# A nanobody on the helical face of acyl carrier protein

The surface covered by this nanobody was mostly helical, a patch of hydrophobic side chains bordered by glutamates and a short loop. It belonged to an acyl carrier protein from Alphaproteobacteria.

Target sequence: MEQKLITVVAAALGVDPELLKLDSAAGEIEAWDSVAQINIVSEVEEEFGVSIPIEKIAELHTIRDFLLYLGAK

Starting nanobody: QVQLVESGGGLVQTGDSLRLSCAASGRSISDYHMGWFRQAPGKERELVAAIIRGRGLTYYADFAKGRFTISRDNAKNMLYLRMSSLKPEDTAVYYCAASSSKYLSARPEEYDYWGQGTQVTVSS

All structures and binding effects here were computed, not measured. Each variant was made from the best design so far, called the parent sequence. Replacements were always in the binder, and the residues they touched were the target's. Numbering runs sequentially along each chain, without an antibody scheme.

## CDR2 and CDR3 across the helical face

The first variant changed L to M at position 57, Y to R at 103 and L to T at 104. L57 had rested against target I38, V41 and I57. Y103 had touched A12, N39 and E43 and hydrogen-bonded to the A11 backbone, while L104 had touched V35 and bonded through its own backbone to N39. Predicted binding went down sharply. No reliable pose emerged, perhaps because hydrophobic packing suffered in both loops.

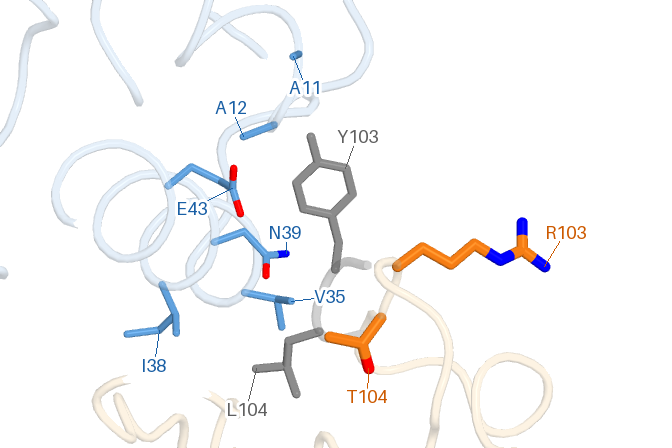
Y to R at 103 and L to T at 104 near target A12, V35 and N39, with old side chains gray, new ones orange and the target blue. Here and below, any dashes link polar atoms that lie close in one sampled model; the discussion ignores those that don't recur across predictions.

Next came R to Y at position 55 and L to R at 104, beside V35. R55 had formed a salt bridge with E45 and hydrogen bonds to S51 and the backbone of target I52. Relative to the parent sequence, the pair greatly weakened the modelled association. The pose was uncertain, and either losing a salt bridge or putting charge against valine could have been responsible.

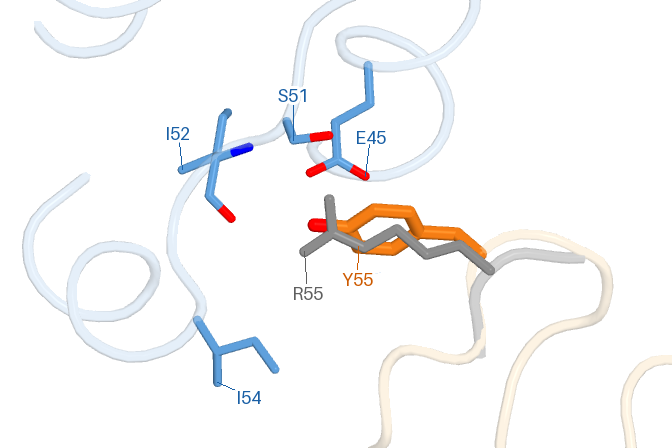
R to Y at 55, overlaid on the parent pose near target E45, S51 and I52.

Another variant combined T to P at position 58, Y to R at 103 and R to P at 107. T58 had grazed I38, Y103 had lain across A12, N39 and E43, and R107 had lacked a steady partner. This variant was predicted to bind far less strongly. It could not be placed reliably, possibly because the ring was gone or the prolines strained the loops.

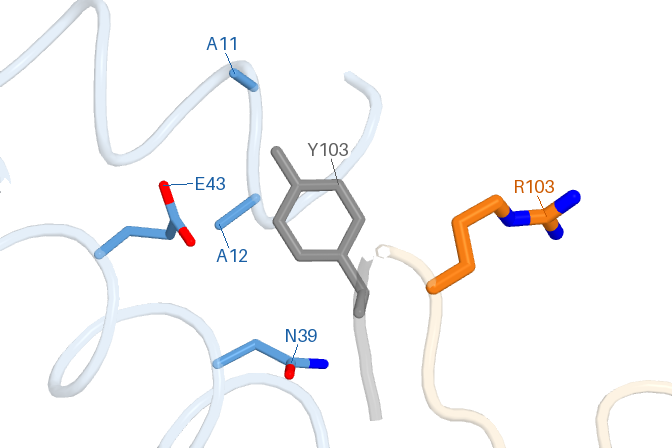
Y to R at 103, overlaid near target A11, A12, N39 and E43.

Changing R to N at position 55, L to W at 57 and L to D at 104 altered the partners of E45, I38 and V35, respectively. Computed binding fell steeply, leaving no dependable pose. Tryptophan may have been too bulky, and aspartate is costly to bury against a hydrophobic surface.

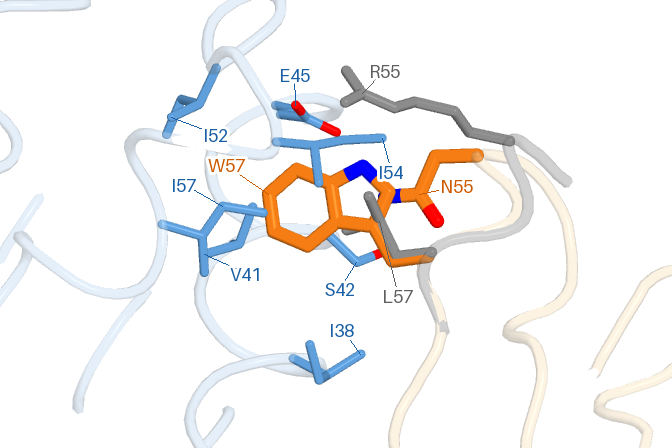
L to W at 57 and R to N at 55, overlaid near target I38, V41 and E45.

I to M at position 52 came with S to P at 105. Binder I52 had leaned on I38, and S105 had brushed V35. The predicted association was weaker than for the parent sequence. M52 reached S42 as well as I38, and binder A106 met V35, but L57 lost V41 and Y103 lost its hold on A11 and E43. The loops seemed to have shifted at the expense of existing contacts.

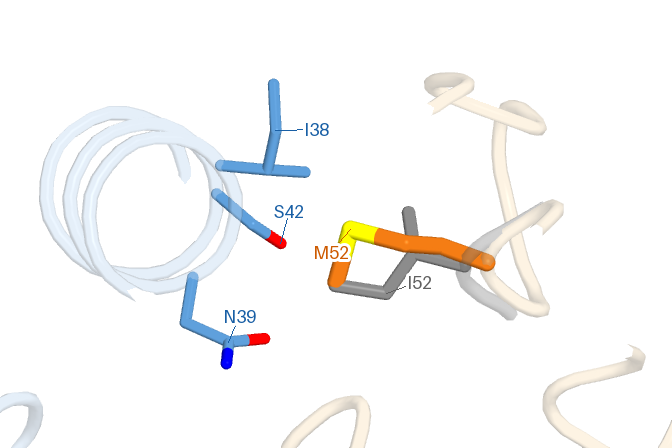
I to M at 52 beside target I38, N39 and S42.

## The tyrosines and their neighbors

Y to F at position 59, which had touched S34 and V35, was paired with Y to M at 103, the hydrogen-bond partner of A11. The variant was predicted to bind less strongly. Both new side chains preserved the packing, but the bond to A11 disappeared. That loss may have mattered, although the two replacements were not tested separately.

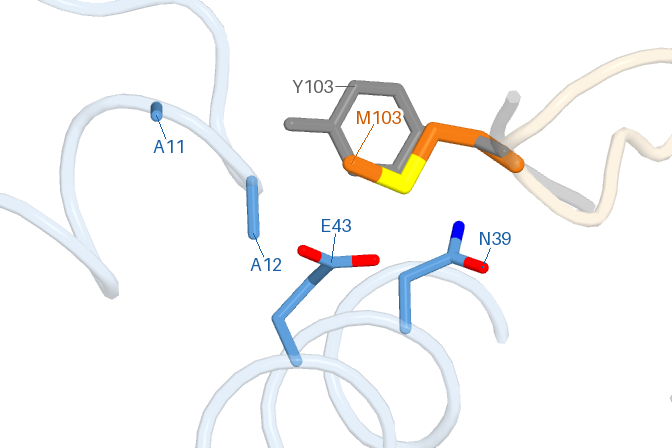
Y to M at 103 beside target A11, A12, N39 and E43.

The next variant changed K to T at position 102, which had only skimmed E43, and Y to N at 103, over A12 and N39. Modelled binding dropped a long way, with no trustworthy pose. Asparagine was plausibly too short to cover the same surface as tyrosine.

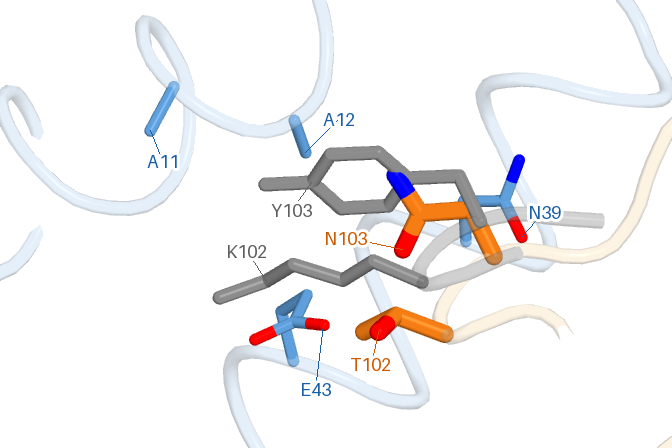
Y to N at 103 and K to T at 102 near target A12, N39 and E43.

Three neighbors then changed together: S to R at position 101, K to G at 102 and Y to R at 103. Only the tyrosine had made substantial contact. Against the parent sequence, the computed association was much weaker, and the pose was unresolved. Extra positive charge near E43 apparently could not make up for what was removed.

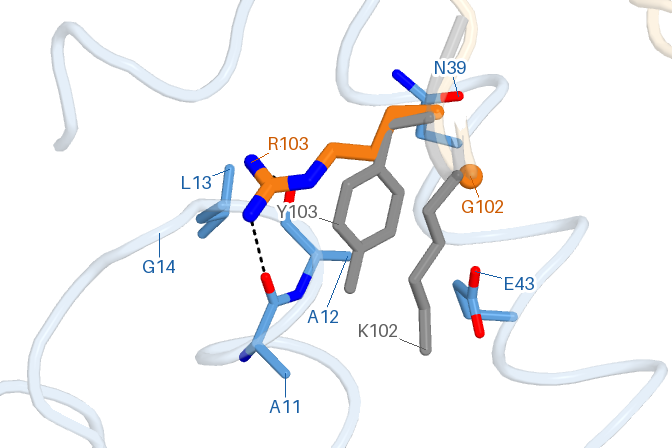
Y to R at 103 and K to G at 102 near target A12, N39 and E43.

Y to R at position 59 and S to P at 105 replaced the ring on S34 and V35 and a light contact with V35. This variant was expected to bind far less strongly. No convincing pose was found. P105 had appeared earlier without that effect, casting some suspicion on a charged residue at 59.

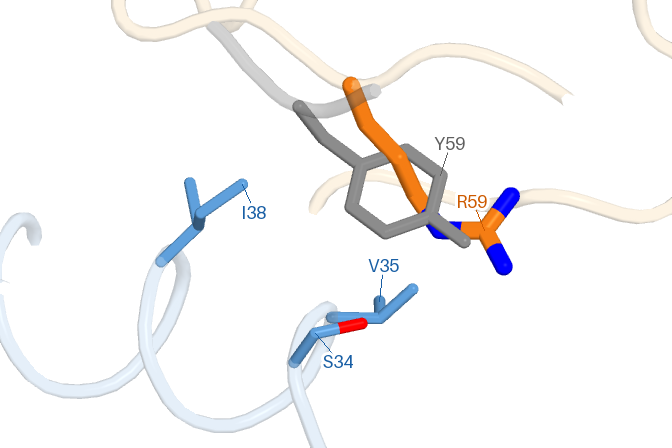
Y to R at 59 beside target S34, V35 and I38.

## Around target I38, E43 and E45

I to N at position 52 and K to R at 102 changed one residue lying against I38 and another just reaching E43. Predicted binding went up, and both were carried into the new parent sequence. N52 kept the I38 contact, while R102 formed a salt bridge with E43. Arginine's broad charged tip may have met the carboxylate more readily, though the gain could have come from either replacement.

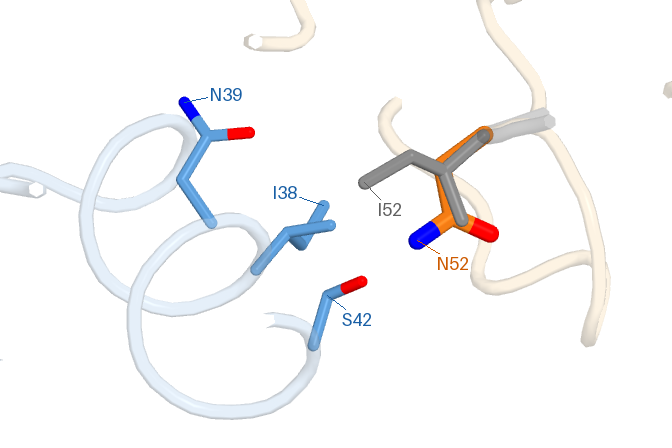
I to N at 52 beside target I38, N39 and S42.

On that background came Y to L at position 59, Y to K at 103 and S to F at 105. Y59 had covered S34, V35 and I38, Y103 had retained its original partners, and S105 had grazed V35. The modelled association weakened greatly. Contacts at 59 and 105 persisted, and K103 hydrogen-bonded to the A11 and A12 backbones but no longer lay against E43. Hydrogen bonds seemed a poor substitute for aromatic packing.

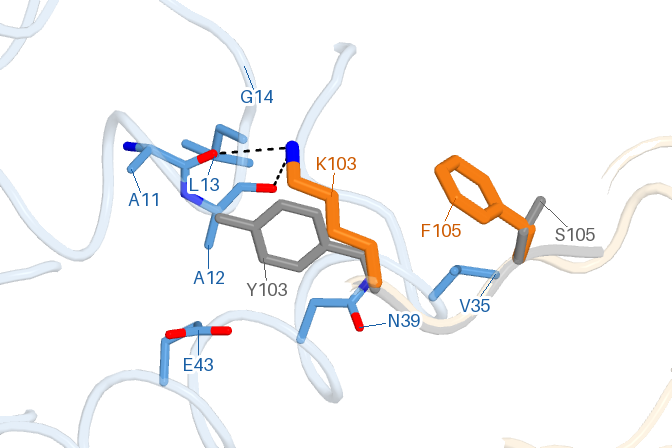
Y to K at 103 and S to F at 105 near target A11, A12, V35 and N39.

Y to A at position 103 and L to T at 104 replaced the ring over A12 and the leucine that now rested on I38. The variant was expected to bind much less strongly. It had no reliable pose, perhaps because the smaller side chains left gaps under CDR3.

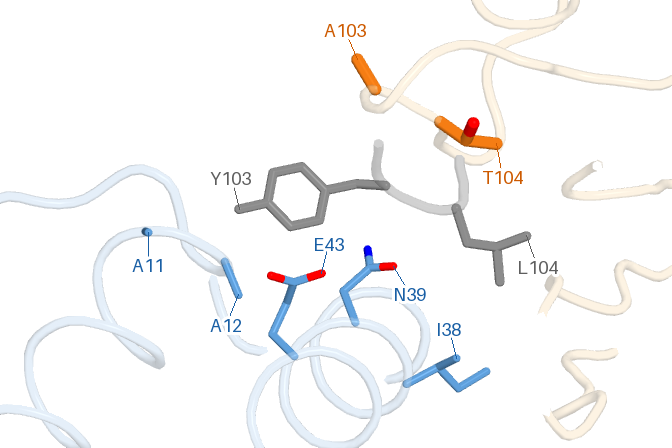
Y to A at 103 and L to T at 104, overlaid near target A12, I38 and N39.

R to W at position 55, the partner of E45, came with T to L at 58, at the fringe of I38. Computed binding fell sharply, and the binder's placement became uncertain. Like tyrosine and asparagine before it, tryptophan could not supply a salt bridge, a likely contributor.

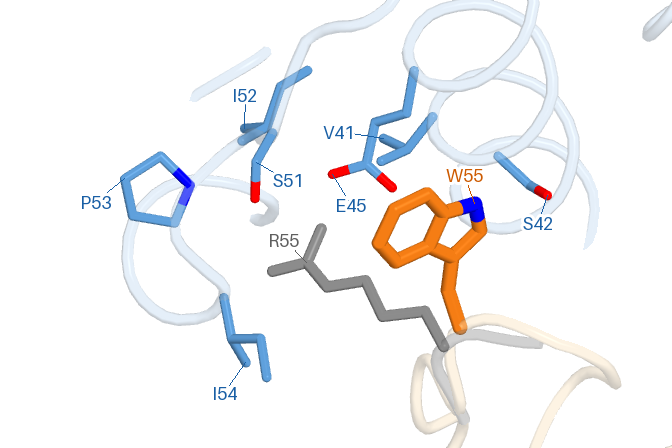
R to W at 55 beside target E45, S51 and I52.

Y to R at position 103 was then paired with L to F at 104, changing the residues spanning A11, A12, I38, N39 and E43. Relative to the parent sequence, the predicted association was far weaker. F104 kept leucine's contacts, whereas R103 made only a hydrogen bond to the A12 backbone. The missing tyrosine was therefore the likelier cause.

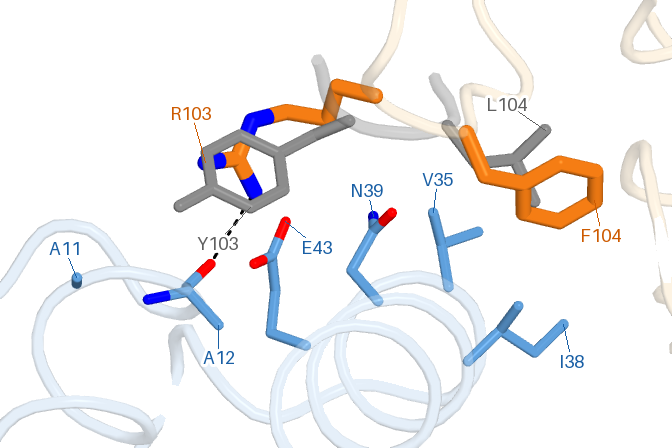
Y to R at 103 and L to F at 104 near target A12, I38 and N39.

R to D at position 55 and R to I at 102 replaced the salt-bridge partners of E45 and E43. This variant was predicted to bind far less strongly. No clear pose remained, consistent with losing both charge pairs and pointing an aspartate toward a glutamate.

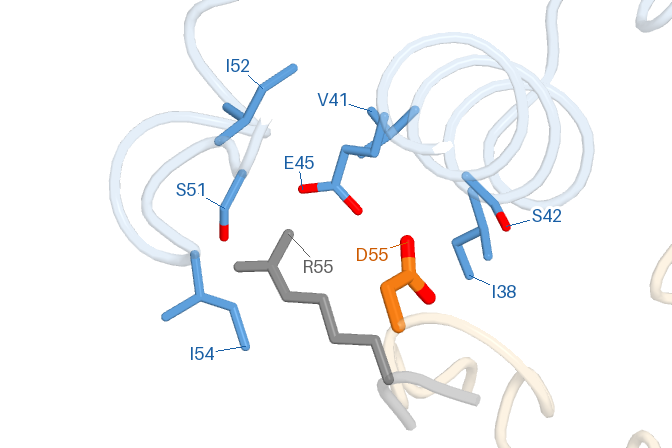
R to D at 55, overlaid near target E45, S51 and I52.

## The rim of the interface

G to R at position 54 and A to Q at 106 changed two residues without steady contacts. Modelled binding rose, and both joined the parent sequence. R54 lay against E46 and formed a salt bridge with it, while Q106 touched V35. Binder N52 gained a hydrogen bond to S42, though R55 lost its packing against E45. The longer side chains probably helped by extending the interface.

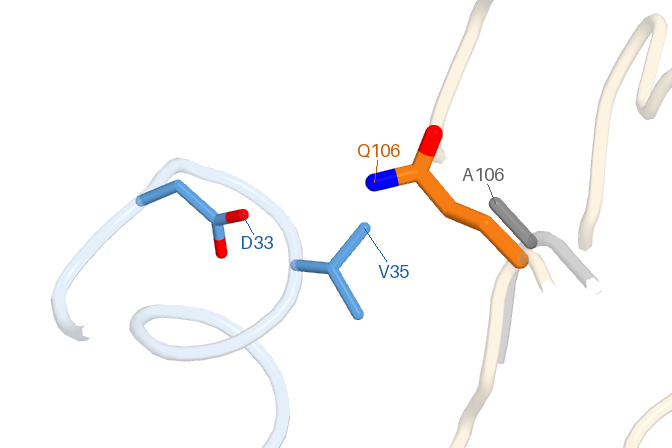
A to Q at 106 beside target D33 and V35.

D to E at position 31, Y to L at 32 and T to M at 58 changed two CDR1 residues lacking steady partners and one that grazed I38. The predicted association strengthened, and all three were kept. None gained a contact, but binder R53 formed salt bridges with E43 and E46. The contacts did not explain how the replacements brought this about.

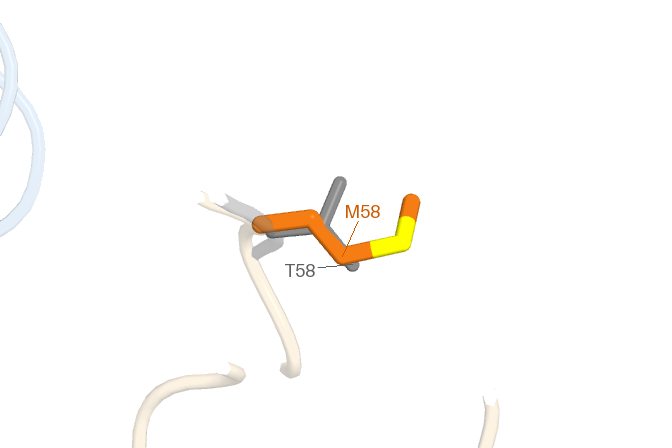
T to M at 58, with no target residue close enough to be drawn.

## The whole interface

That variant was the best overall, with a confidently modelled interface and far better predicted binding than the start.

Final sequence: QVQLVESGGGLVQTGDSLRLSCAASGRSISELHMGWFRQAPGKERELVAAINRRRGLMYYADFAKGRFTISRDNAKNMLYLRMSSLKPEDTAVYYCAASSSRYLSQRPEEYDYWGQGTQVTVSS

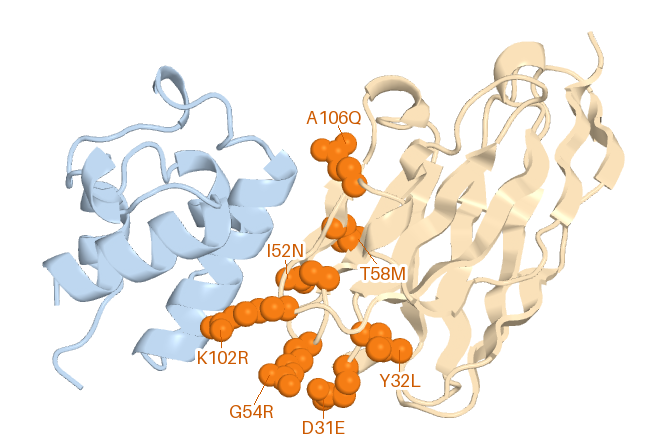
The final complex, with the target pale blue, the binder pale orange and side chains differing from the start as orange spheres.

The predictions favored a hydrophobic center with a positively charged edge. Binder L57, Y59 and L104 covered target V35, I38, V41 and I57, supported by the amide side chains of N52 and Q106. Arginines at binder positions 53, 54, 55 and 102 paired with target E43, E45 and E46. At binder position 103, the preference was for a tyrosine lying across target A12, N39 and E43.

Replacements always came in groups, so individual preferences remained inferences. Still, every variant that altered binder R55, L57, Y59, Y103 or L104 was predicted to fare worse. The predictions argued against shrinking or charging the hydrophobic residues or removing the charge at 55, and favored adding arginine where the rim could reach a glutamate.